# An antibody Fv against an actinomycete carrier domain-containing protein

The target was a carrier domain-containing protein from Actinomycetes.

Target sequence: MTEASWPERFEAVLRSLIPLLPADEPLAPDLKLQQAGLDSLATVNLLIELEDTFDITFPDEMLKASTVSTPAALWATLDGLIALSGDRSGRG

Starting Fv, numbered sequentially along each chain: VH: EVQLVESGGGLVQPGGSLRLSCAASGFTIEYSPMHWVRQAPGKGLEWVASIIPVAGLTSYADSVKGRFTISADTSKNTAYLQMNSLRAEDTAVYYCARAEYYYYGDSSGYRFYWGQGTLVTVSS VL: DIQMTQSPSSLSASVGDRVTITCRASQSIGNYLAWYQQKPGKAPKLLIYSASTLQSGVPSRFSGSRSGTDFTLTISSLQPEDFATYYCQQSKKIPLTFGQGTKVEIK

Here is the predicted structure of the unmutated complex.
């Protein structure tokens, strides 16, 4: 059993928006997403997909370059928002 | 190798202020949830505040809202707790804690790493 | 808020005894449950995370289990260094909450 830094459904959404990353290459926590091919339109789609998947809304003040720069930053922000909403149904 | 070192505790009069520091090493605090948890003498553990530094996302226990401010300086890899309008009931050992996410199979949650604590005494 | 009800508040035991401590969550927390050991003047030490996963370096006499919202810490054969206070903690929802603690004392 391999320990992971984020739920599989987060990784699946993120990988769907960076299709040039090979499926067998690990998604590094510090991967610079823009350098991996996440352009402005894909970023918007990523955020919409994450809001849908985790049933949360990103506040405007959280939509900044630092929070969407790497998988670790994005997950840390998202997980914090989920914790404040108070429902982690165990789907992770 | 993960270490958290709290400092800034001491004796202060009611209504006074103190700033606690939590210097971290062995990981970057930028992406880690950081918490302050306190323990009054002879009592249990009480969560005080949390921050996710990269997002600036903060939360506070009701007992400290409006009086305490959690912050982080990622360039110094240090979290802070500014405590204002201190009361006798704020007397406690204050621990800094790092939450590490984990997921495998159906298991999920946090693994907490703790500092040694710093004592705050609020007394006339 | 999620309340953690821990029992007993204290117990007396002899070296070699099997010790069982329980926590009940006021609502479902899945496996977002940790157990800590705390000795006087020291920070809490993580024993069990994810309800049943033993932290690295913790002796195998410690174990955790879950049944619904009921969680159990078991020490299979109590050792002299195990006399301490034990806490459960949920991390599913902010505010993070702890059980009241269980003091394990020499009989």
């Amino acid at each position: 059993m391999t320990e992971a830094s984020w739920p599989e459904r987060f990784e699946a959404v993120l990988r769907s928006l960076i299709p040039l990353l090979p499926a067998d290459e690990p998604l590094a926590p510090d991967l610079k997403l823009q350098q991996a091919g996440l352009d402005s339109l894909a970023t918007v789609n990523l955020l919409i997909e994450l809001e849908d998947t985790f049933d949360i809304t990103f506040p405007d003040e959280m939509l900044k370059a630092s929070t969407v720069s790497t998988p670790a930053a994005l997950w840390a922000t998202l997980d914090g928002l989920i914790a404040l909403s108070g429902d982690r149904s165990g789907r992770g | 190798e993960v270490q958290l070192v709290e400092s800034g505790g001491g004796l202060v009069q009611p209504g006074g202020s103190l700033r606690l520091s939590c210097a971290a090493s062995g990981f970057t605090i930028e992406y880690s949830p950081m918490h302050w948890v306190r323990q009054a003498p002879g009592k249990g553990l009480e969560w005080v505040a949390s921050i996710i530094p990269v997002a600036g996302l903060t939360s506070y226990a009701d007992s400290v809202k409006g009086r305490f401010t959690i912050s982080a300086d990622t360039s110094k890899n240090t979290a802070y707790l500014q405590m204002n309008s201190l009361r006798a009931e704020d007397t406690a050992v204050y621990y800094c804690a790092r939450a590490e996410y984990y997921y495998y199979g159906d298991s999920s949650g946090y693994r907490f790493y703790w500092g040694q604590g710093t004592l705050v005494t609020v007394s006339s | 808020d999620i309340q953690m009800t821990q029992s007993p508040s204290s117990l007396s035991a002899s070296v070699g005894d099997r010790v069982t401590i329980t926590c009940r969550a006021s609502q479902s927390i899945g496996n977002y449950l940790a157990w800590y050991q705390q000795k006087p003047g020291k920070a809490p030490k993580l024993l069990i995370y994810s309800a049943s996963t033993l932290q690295s370096g913790v002796p195998s006499r410690f174990s955790g289990s879950r049944s619904g919202t009921d969680f159990t810490l078991t020490i299979s054969s109590l050792q002299p260094e195990d006399f301490a206070t034990y806490y459960c903690q949920q991390s599913k929802k902010i505010p993070l909450t702890f059980g009241q603690g269980t003091k394990v004392e020499i009989k």

All structures were computed, and each mutation's effect was inferred from those models rather than measured.

## CDR-H3 against the target's N-terminus and Asp79

Step 1 made VH Y101K/Y110R, and the takeaway was that predicted binding deteriorated. VH Tyr101 had rested against target Ser5 and Trp75, while VH Tyr110 had hydrogen-bonded to target Asp79. With both rings replaced by flexible, positive side chains, the Fv could not be placed reliably. The step alone could not say which mutation was responsible.

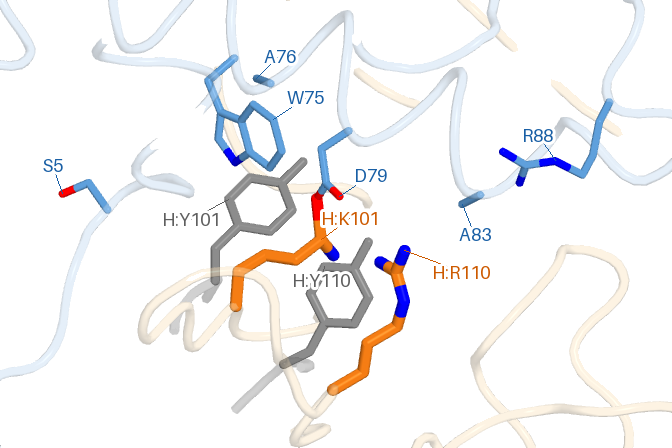
VH Y101K/Y110R near target Ser5, Trp75 and Asp79, with old side chains in gray, new ones in orange and target residues in blue. Each close-up shows one of several predicted models, with close polar atoms joined by dashes; the text counts only contacts that most of the models share.

Step 2 tested VH Y110R alone, which likely left complex formation about the same. The arginine formed a salt bridge with target Asp79 and a hydrogen bond to its backbone, but VH Leu57, Tyr103 and Tyr104 each lost some packing. The parent sequence was kept. The result pointed to Y101K as the liability in step 1, perhaps because lysine is a poor substitute for a ring beside target Trp75.

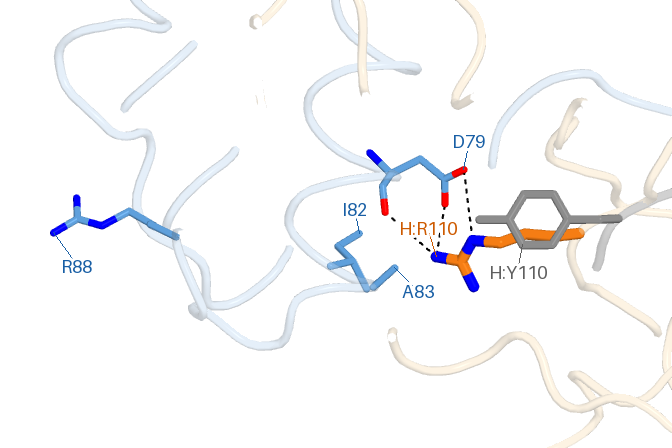
VH Y110R with target Asp79, Ile82 and Ala83.

When step 3 introduced VH G105Y, the predicted verdict for binding was impairment. VH Gly105 had only grazed target Met1, and the mutant gave no dependable pose. The loop may need glycine's flexibility or lack room for a ring, though the contacts did not settle this.

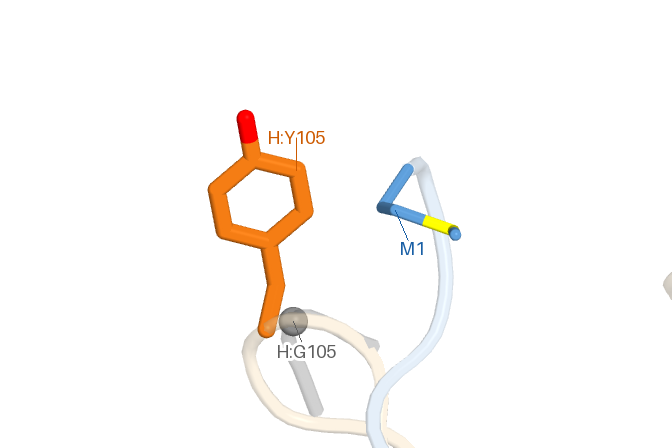
VH G105Y beside target Met1.

## The VH loops and the target's helical face

For step 4, VH Y31F/Y103W, the takeaway was weaker predicted binding. VH Tyr31 had covered target Ala72 and Ala73. VH Tyr103 had lain against target Pro7 and made a backbone-to-backbone hydrogen bond with target Ala4. Both positions stayed aromatic, yet the modelled complex became uncertain, and the lost hydroxyl at VH 31 could not be separated from the larger ring at VH 103.

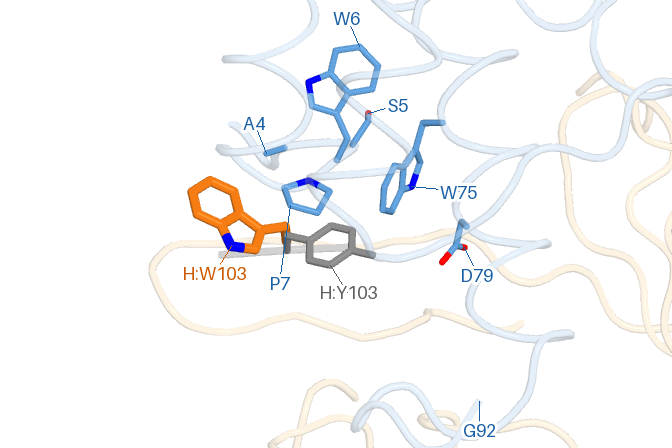
VH Y103W among target Ala4, Ser5, Trp6 and Pro7.

Step 5, VH V54I, likely disfavored complex formation. Valine in CDR-H2 had fitted against target Ser66 and Ala73, whereas isoleucine yielded no trustworthy pose. Since the mutation added just one carbon, the fit against these small residues may already have been tight.

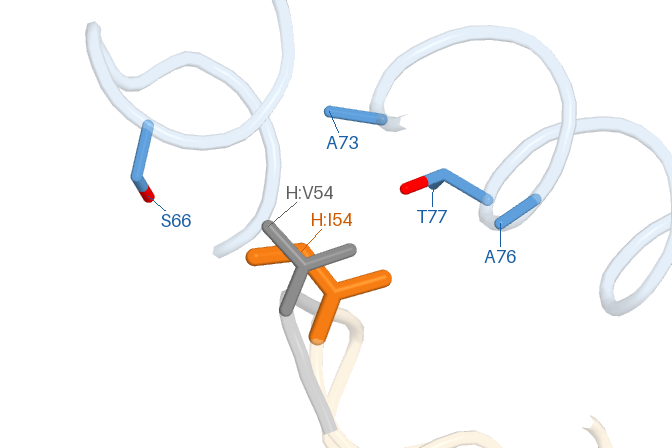
VH V54I near target Ser66, Ala73, Ala76 and Thr77.

With VH I52E in step 6, the computed verdict was impaired binding. VH Ile52 had sat on target Ala76 and Gly80, and with glutamate the pose became unreliable. Alanine and glycine offer no countercharge, so burying a carboxylate there was probably costly. None of steps 3 to 6 was carried forward.

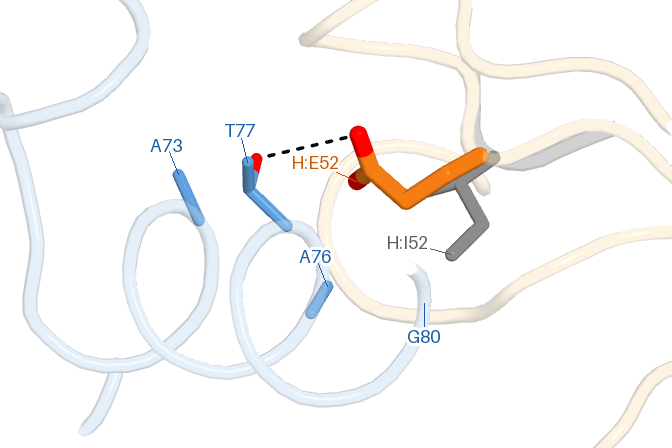
VH I52E facing target Ala76, Thr77 and Gly80.

Step 7 combined VH P33F/Y110V, and the takeaway was improved predicted binding. VH Pro33 in CDR-H1 had made no lasting contact, but phenylalanine reached target Gly80 and Ala83. VH Val110 gave up the tyrosine's hydrogen bond to target Asp79, and some packing by VH Val54 and Tyr101 also disappeared. A flat ring suits the shallow surface that glycine and alanine leave on a helix, which could explain the gain, although neither mutation was tested alone. This design became the parent sequence.

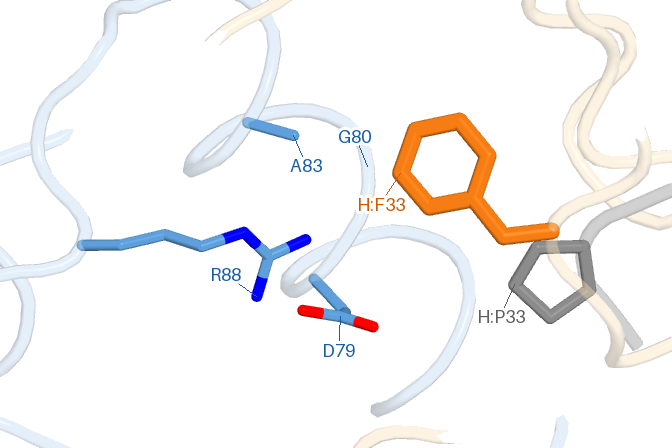
VH P33F with target Asp79, Gly80 and Ala83.

Step 8, VH Y31T/V110R, likely favored complex formation by a large margin. The smaller VH Thr31 still covered target Ala72 and Ala73, and VH Arg110 formed a salt bridge with target Asp79, which valine had left unengaged. The pose shifted: VH Val54 regained target Ser66, and VH Tyr101 took over target Ser5 and Trp6 from VH Tyr103. Arg110 had been neutral against tyrosine in step 2, but here it replaced valine, with Thr31 and Phe33 also in VH, so its value may depend on context. Both mutations entered the parent sequence.

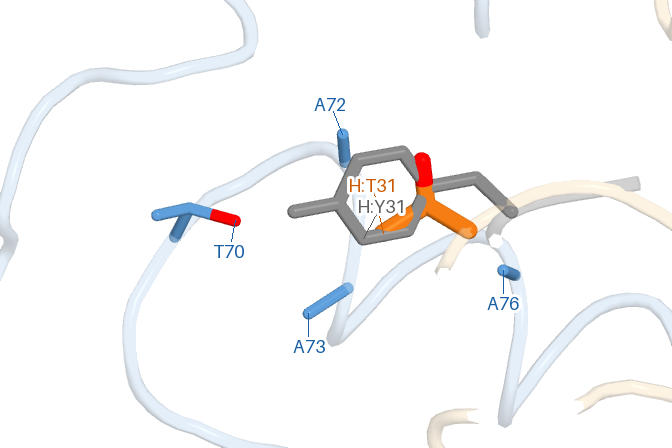
VH Y31T beside target Thr70, Ala72, Ala73 and Ala76.

## CDR-H2 and its partner loops

On introducing VH T58H/Y101L in step 9, the expected verdict was poorer binding. VH Thr58 had only brushed target Gly92, and histidine found no stable partner. VH Tyr101 had spanned target Ser5, Trp6, Pro7 and Trp75, but leucine kept only Trp75. Hydrophobicity without a broad ring seemed insufficient, though a cost from T58H could not be excluded. The pair was discarded.

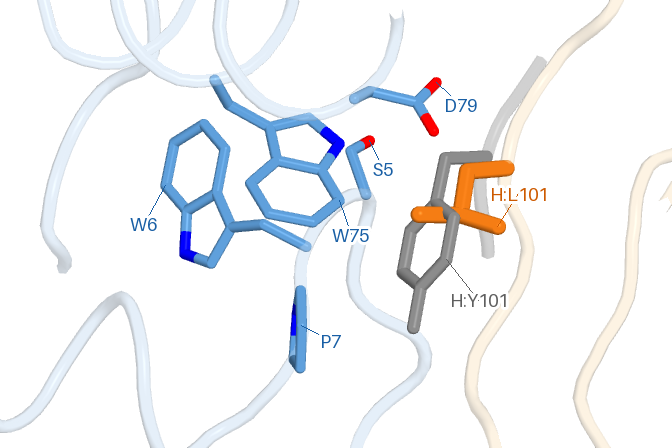
VH Y101L near target Ser5, Trp6, Pro7 and Trp75.

Step 10 paired VH G56L with VL I94G, and the takeaway was a decline in predicted binding. VH Leu56 just skimmed target Lys64, where glycine had made no regular contact. In CDR-L3, VL Gly94 preserved the backbone hydrogen bond to target Ala83 but lost isoleucine's packing on target Leu84. VH Phe33 and Ser59 picked up that leucine, while VL Lys93 lost its hold on target Ile82 and Ala83. Removing a hydrophobic side chain may have loosened this end of the helix, though G56L could also have contributed. Neither was kept.

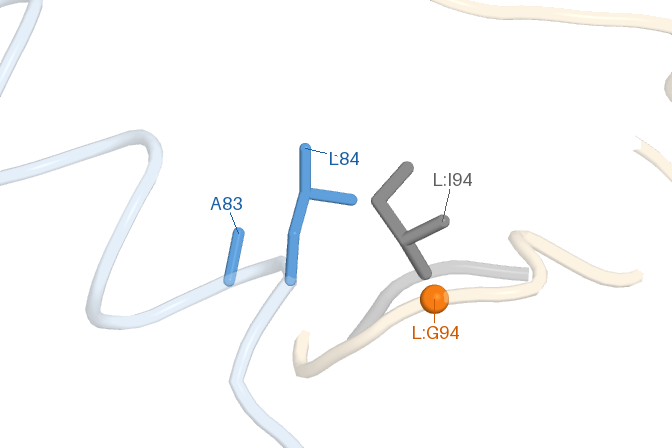
VL I94G against target Ala83 and Leu84.

Step 11, VH L57M/R110K, likely disfavored complex formation strongly. VH Met57 retained target Met62, Gly80 and Leu81 but missed Leu84, which leucine had also covered. VH Lys110 kept the positive charge yet did not sustain the salt bridge to target Asp79, possibly because it lacks arginine's reach and forked hydrogen-bonding group. VH Tyr104 also let go of target Thr2 and Glu3. Either mutation could have driven the drop, and the parent sequence stood.

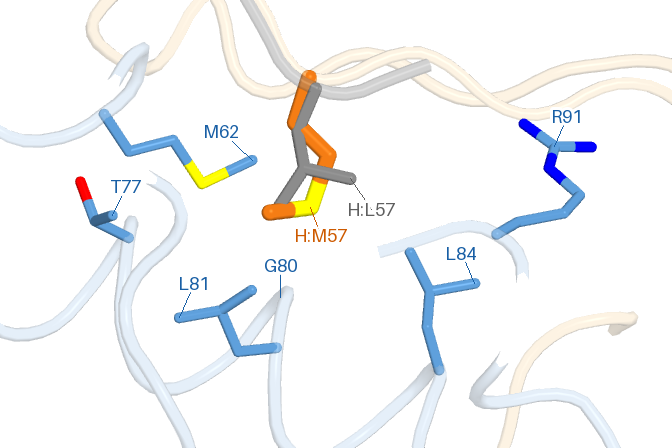
VH L57M with target Met62, Gly80, Leu81 and Leu84.

## The patch around target Trp6 and Trp75

With VH Y101F in step 12, the predicted verdict for binding was improvement. Phenylalanine touched the same target residues as tyrosine: Ser5, Trp6, Pro7 and Trp75. Elsewhere, VH Tyr103 gained target Trp6 and Glu8, and VH Ile52 recovered target Gly80. The tyrosine hydroxyl had shown no hydrogen bond to the target, so removing it plausibly let the ring settle better into a largely nonpolar patch. Y101F joined the parent sequence.

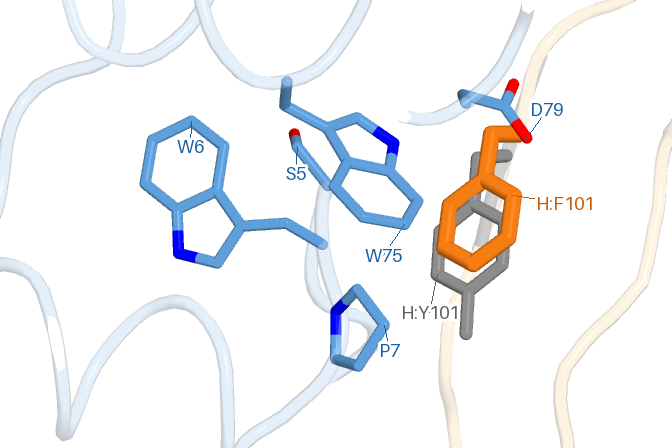
VH Y101F among target Ser5, Trp6, Pro7 and Trp75.

For step 13, VH F101M/R110N, the takeaway was that predicted binding deteriorated sharply. VH Met101 left the ring's patch and only glanced off target Asp79, while the short, neutral VH Asn110 lost the salt bridge to that residue. VH Tyr103 picked up target Trp75, but the salt bridge between VH Arg111 and target Glu3 broke. The pair, which was rejected, fitted a preference for a ring at VH 101 and arginine at VH 110 without isolating either.

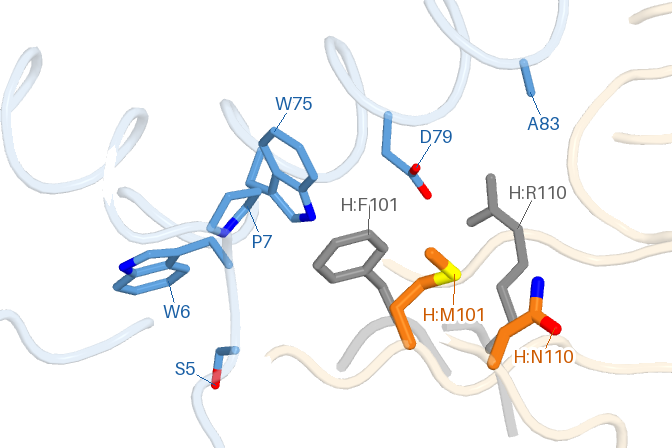
VH F101M/R110N near target Trp6, Pro7, Trp75 and Asp79.

Step 14, VH F33L/F101Y, likely weighed heavily against complex formation. VH Leu33 did not hold target Gly80 and Ala83 as phenylalanine had. VH Tyr101 kept the ring's contacts, but VH Tyr103 lost target Trp6, Pro7 and Glu8. Undoing step 12 accounted for part of the decline, and its larger size suggested that leucine at VH 33 added a penalty. Both phenylalanines stayed in the parent sequence.

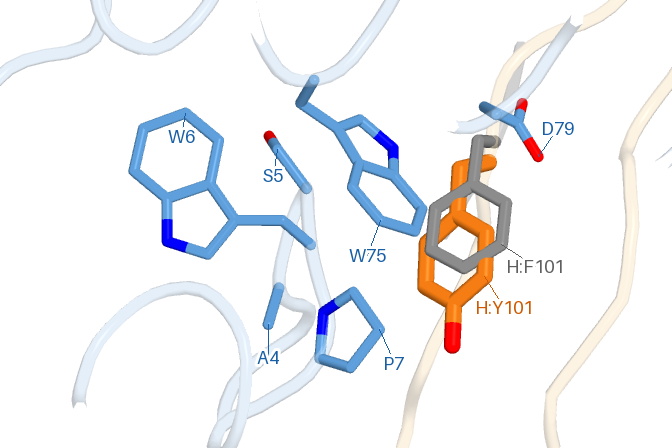
VH F101Y with target Ser5, Trp6, Pro7 and Trp75.

## The target's N-terminal residues

When step 15 introduced VH Y104T/D106T, the computed verdict was essentially no change in binding. VH Tyr104 had lain along target Met1, Thr2 and Glu3, which threonine touched only lightly. VH 106 had no persistent contact as either residue. Packing on this probably mobile terminus seemed to be worth little, and the pair was not adopted.

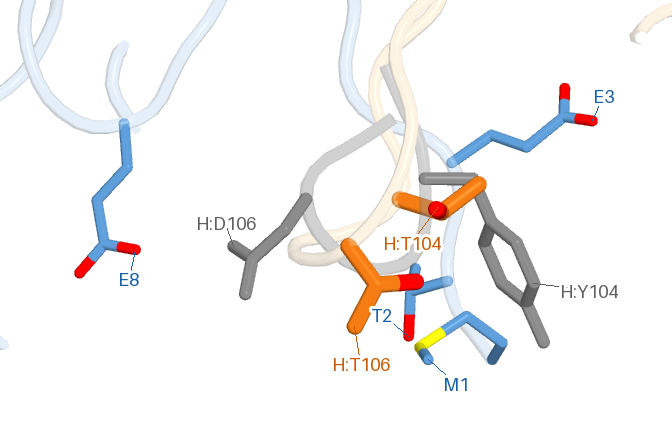
VH Y104T/D106T near target Met1, Thr2, Glu3 and Glu8.

In step 16, the takeaway for VH Y104F was that predicted binding held steady. Phenylalanine covered target Met1, Thr2 and Glu3 as tyrosine had, so the hydroxyl appeared dispensable. The parent sequence was unchanged.

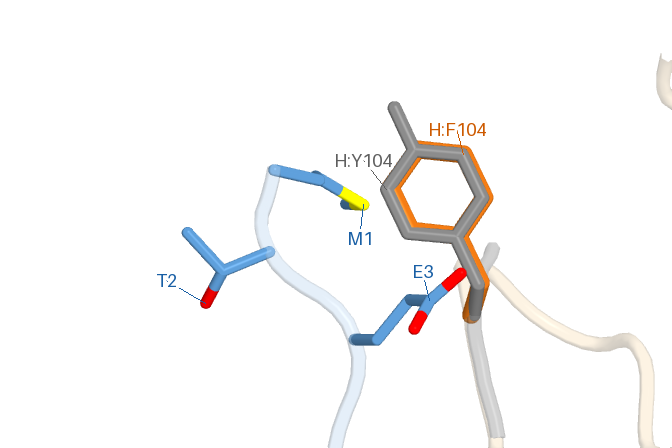
VH Y104F along target Met1, Thr2 and Glu3.

## What the target wants from a binder

The best design came from step 12 and carried VH Y31T/P33F/Y101F/Y110R. Its interface was modelled with confidence, and its predicted binding was far better than that of the starting Fv.

Final Fv: VH: EVQLVESGGGLVQPGGSLRLSCAASGFTIETSFMHWVRQAPGKGLEWVASIIPVAGLTSYADSVKGRFTISADTSKNTAYLQMNSLRAEDTAVYYCARAEFYYYGDSSGRRFYWGQGTLVTVSS VL: DIQMTQSPSSLSASVGDRVTITCRASQSIGNYLAWYQQKPGKAPKLLIYSASTLQSGVPSRFSGSRSGTDFTLTISSLQPEDFATYYCQQSKKIPLTFGQGTKVEIK

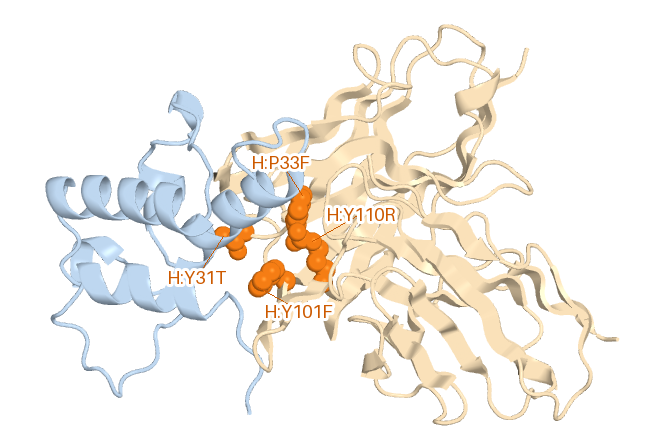
The final complex, with the target in pale blue, the Fv in pale orange and side chains that differ from the start as orange spheres.

The predictions favored close, mostly nonpolar coverage of the target helix from Ala72 to Leu84. VH Thr31 sufficed over target Ala72 and Ala73, VH Phe33 lay over target Gly80 and Ala83, and VH Ile52, Val54 and Leu57 supplied aliphatic packing. VL Lys93 and Ile94 held the end of the helix through hydrogen bonds and packing.

In CDR-H3, the clearest predicted preference was phenylalanine at VH 101, against target Trp6, Pro7 and Trp75. Beside it, VH Tyr103 paired its backbone with target Ala4. VH Arg110 and Arg111 met target Asp79 and Glu3, though Arg110 appeared in improved designs only alongside VH Thr31 and Phe33. VH 104 tolerated both phenylalanine and, alongside D106T, threonine.

The models argued against charge at VH 52 and extra bulk at VH 54 or 105. Less directly, since these came in pairs, they also disfavored nonaromatic residues at VH 101, leucine at VH 33, lysine or asparagine at VH 110, and glycine at VL 94.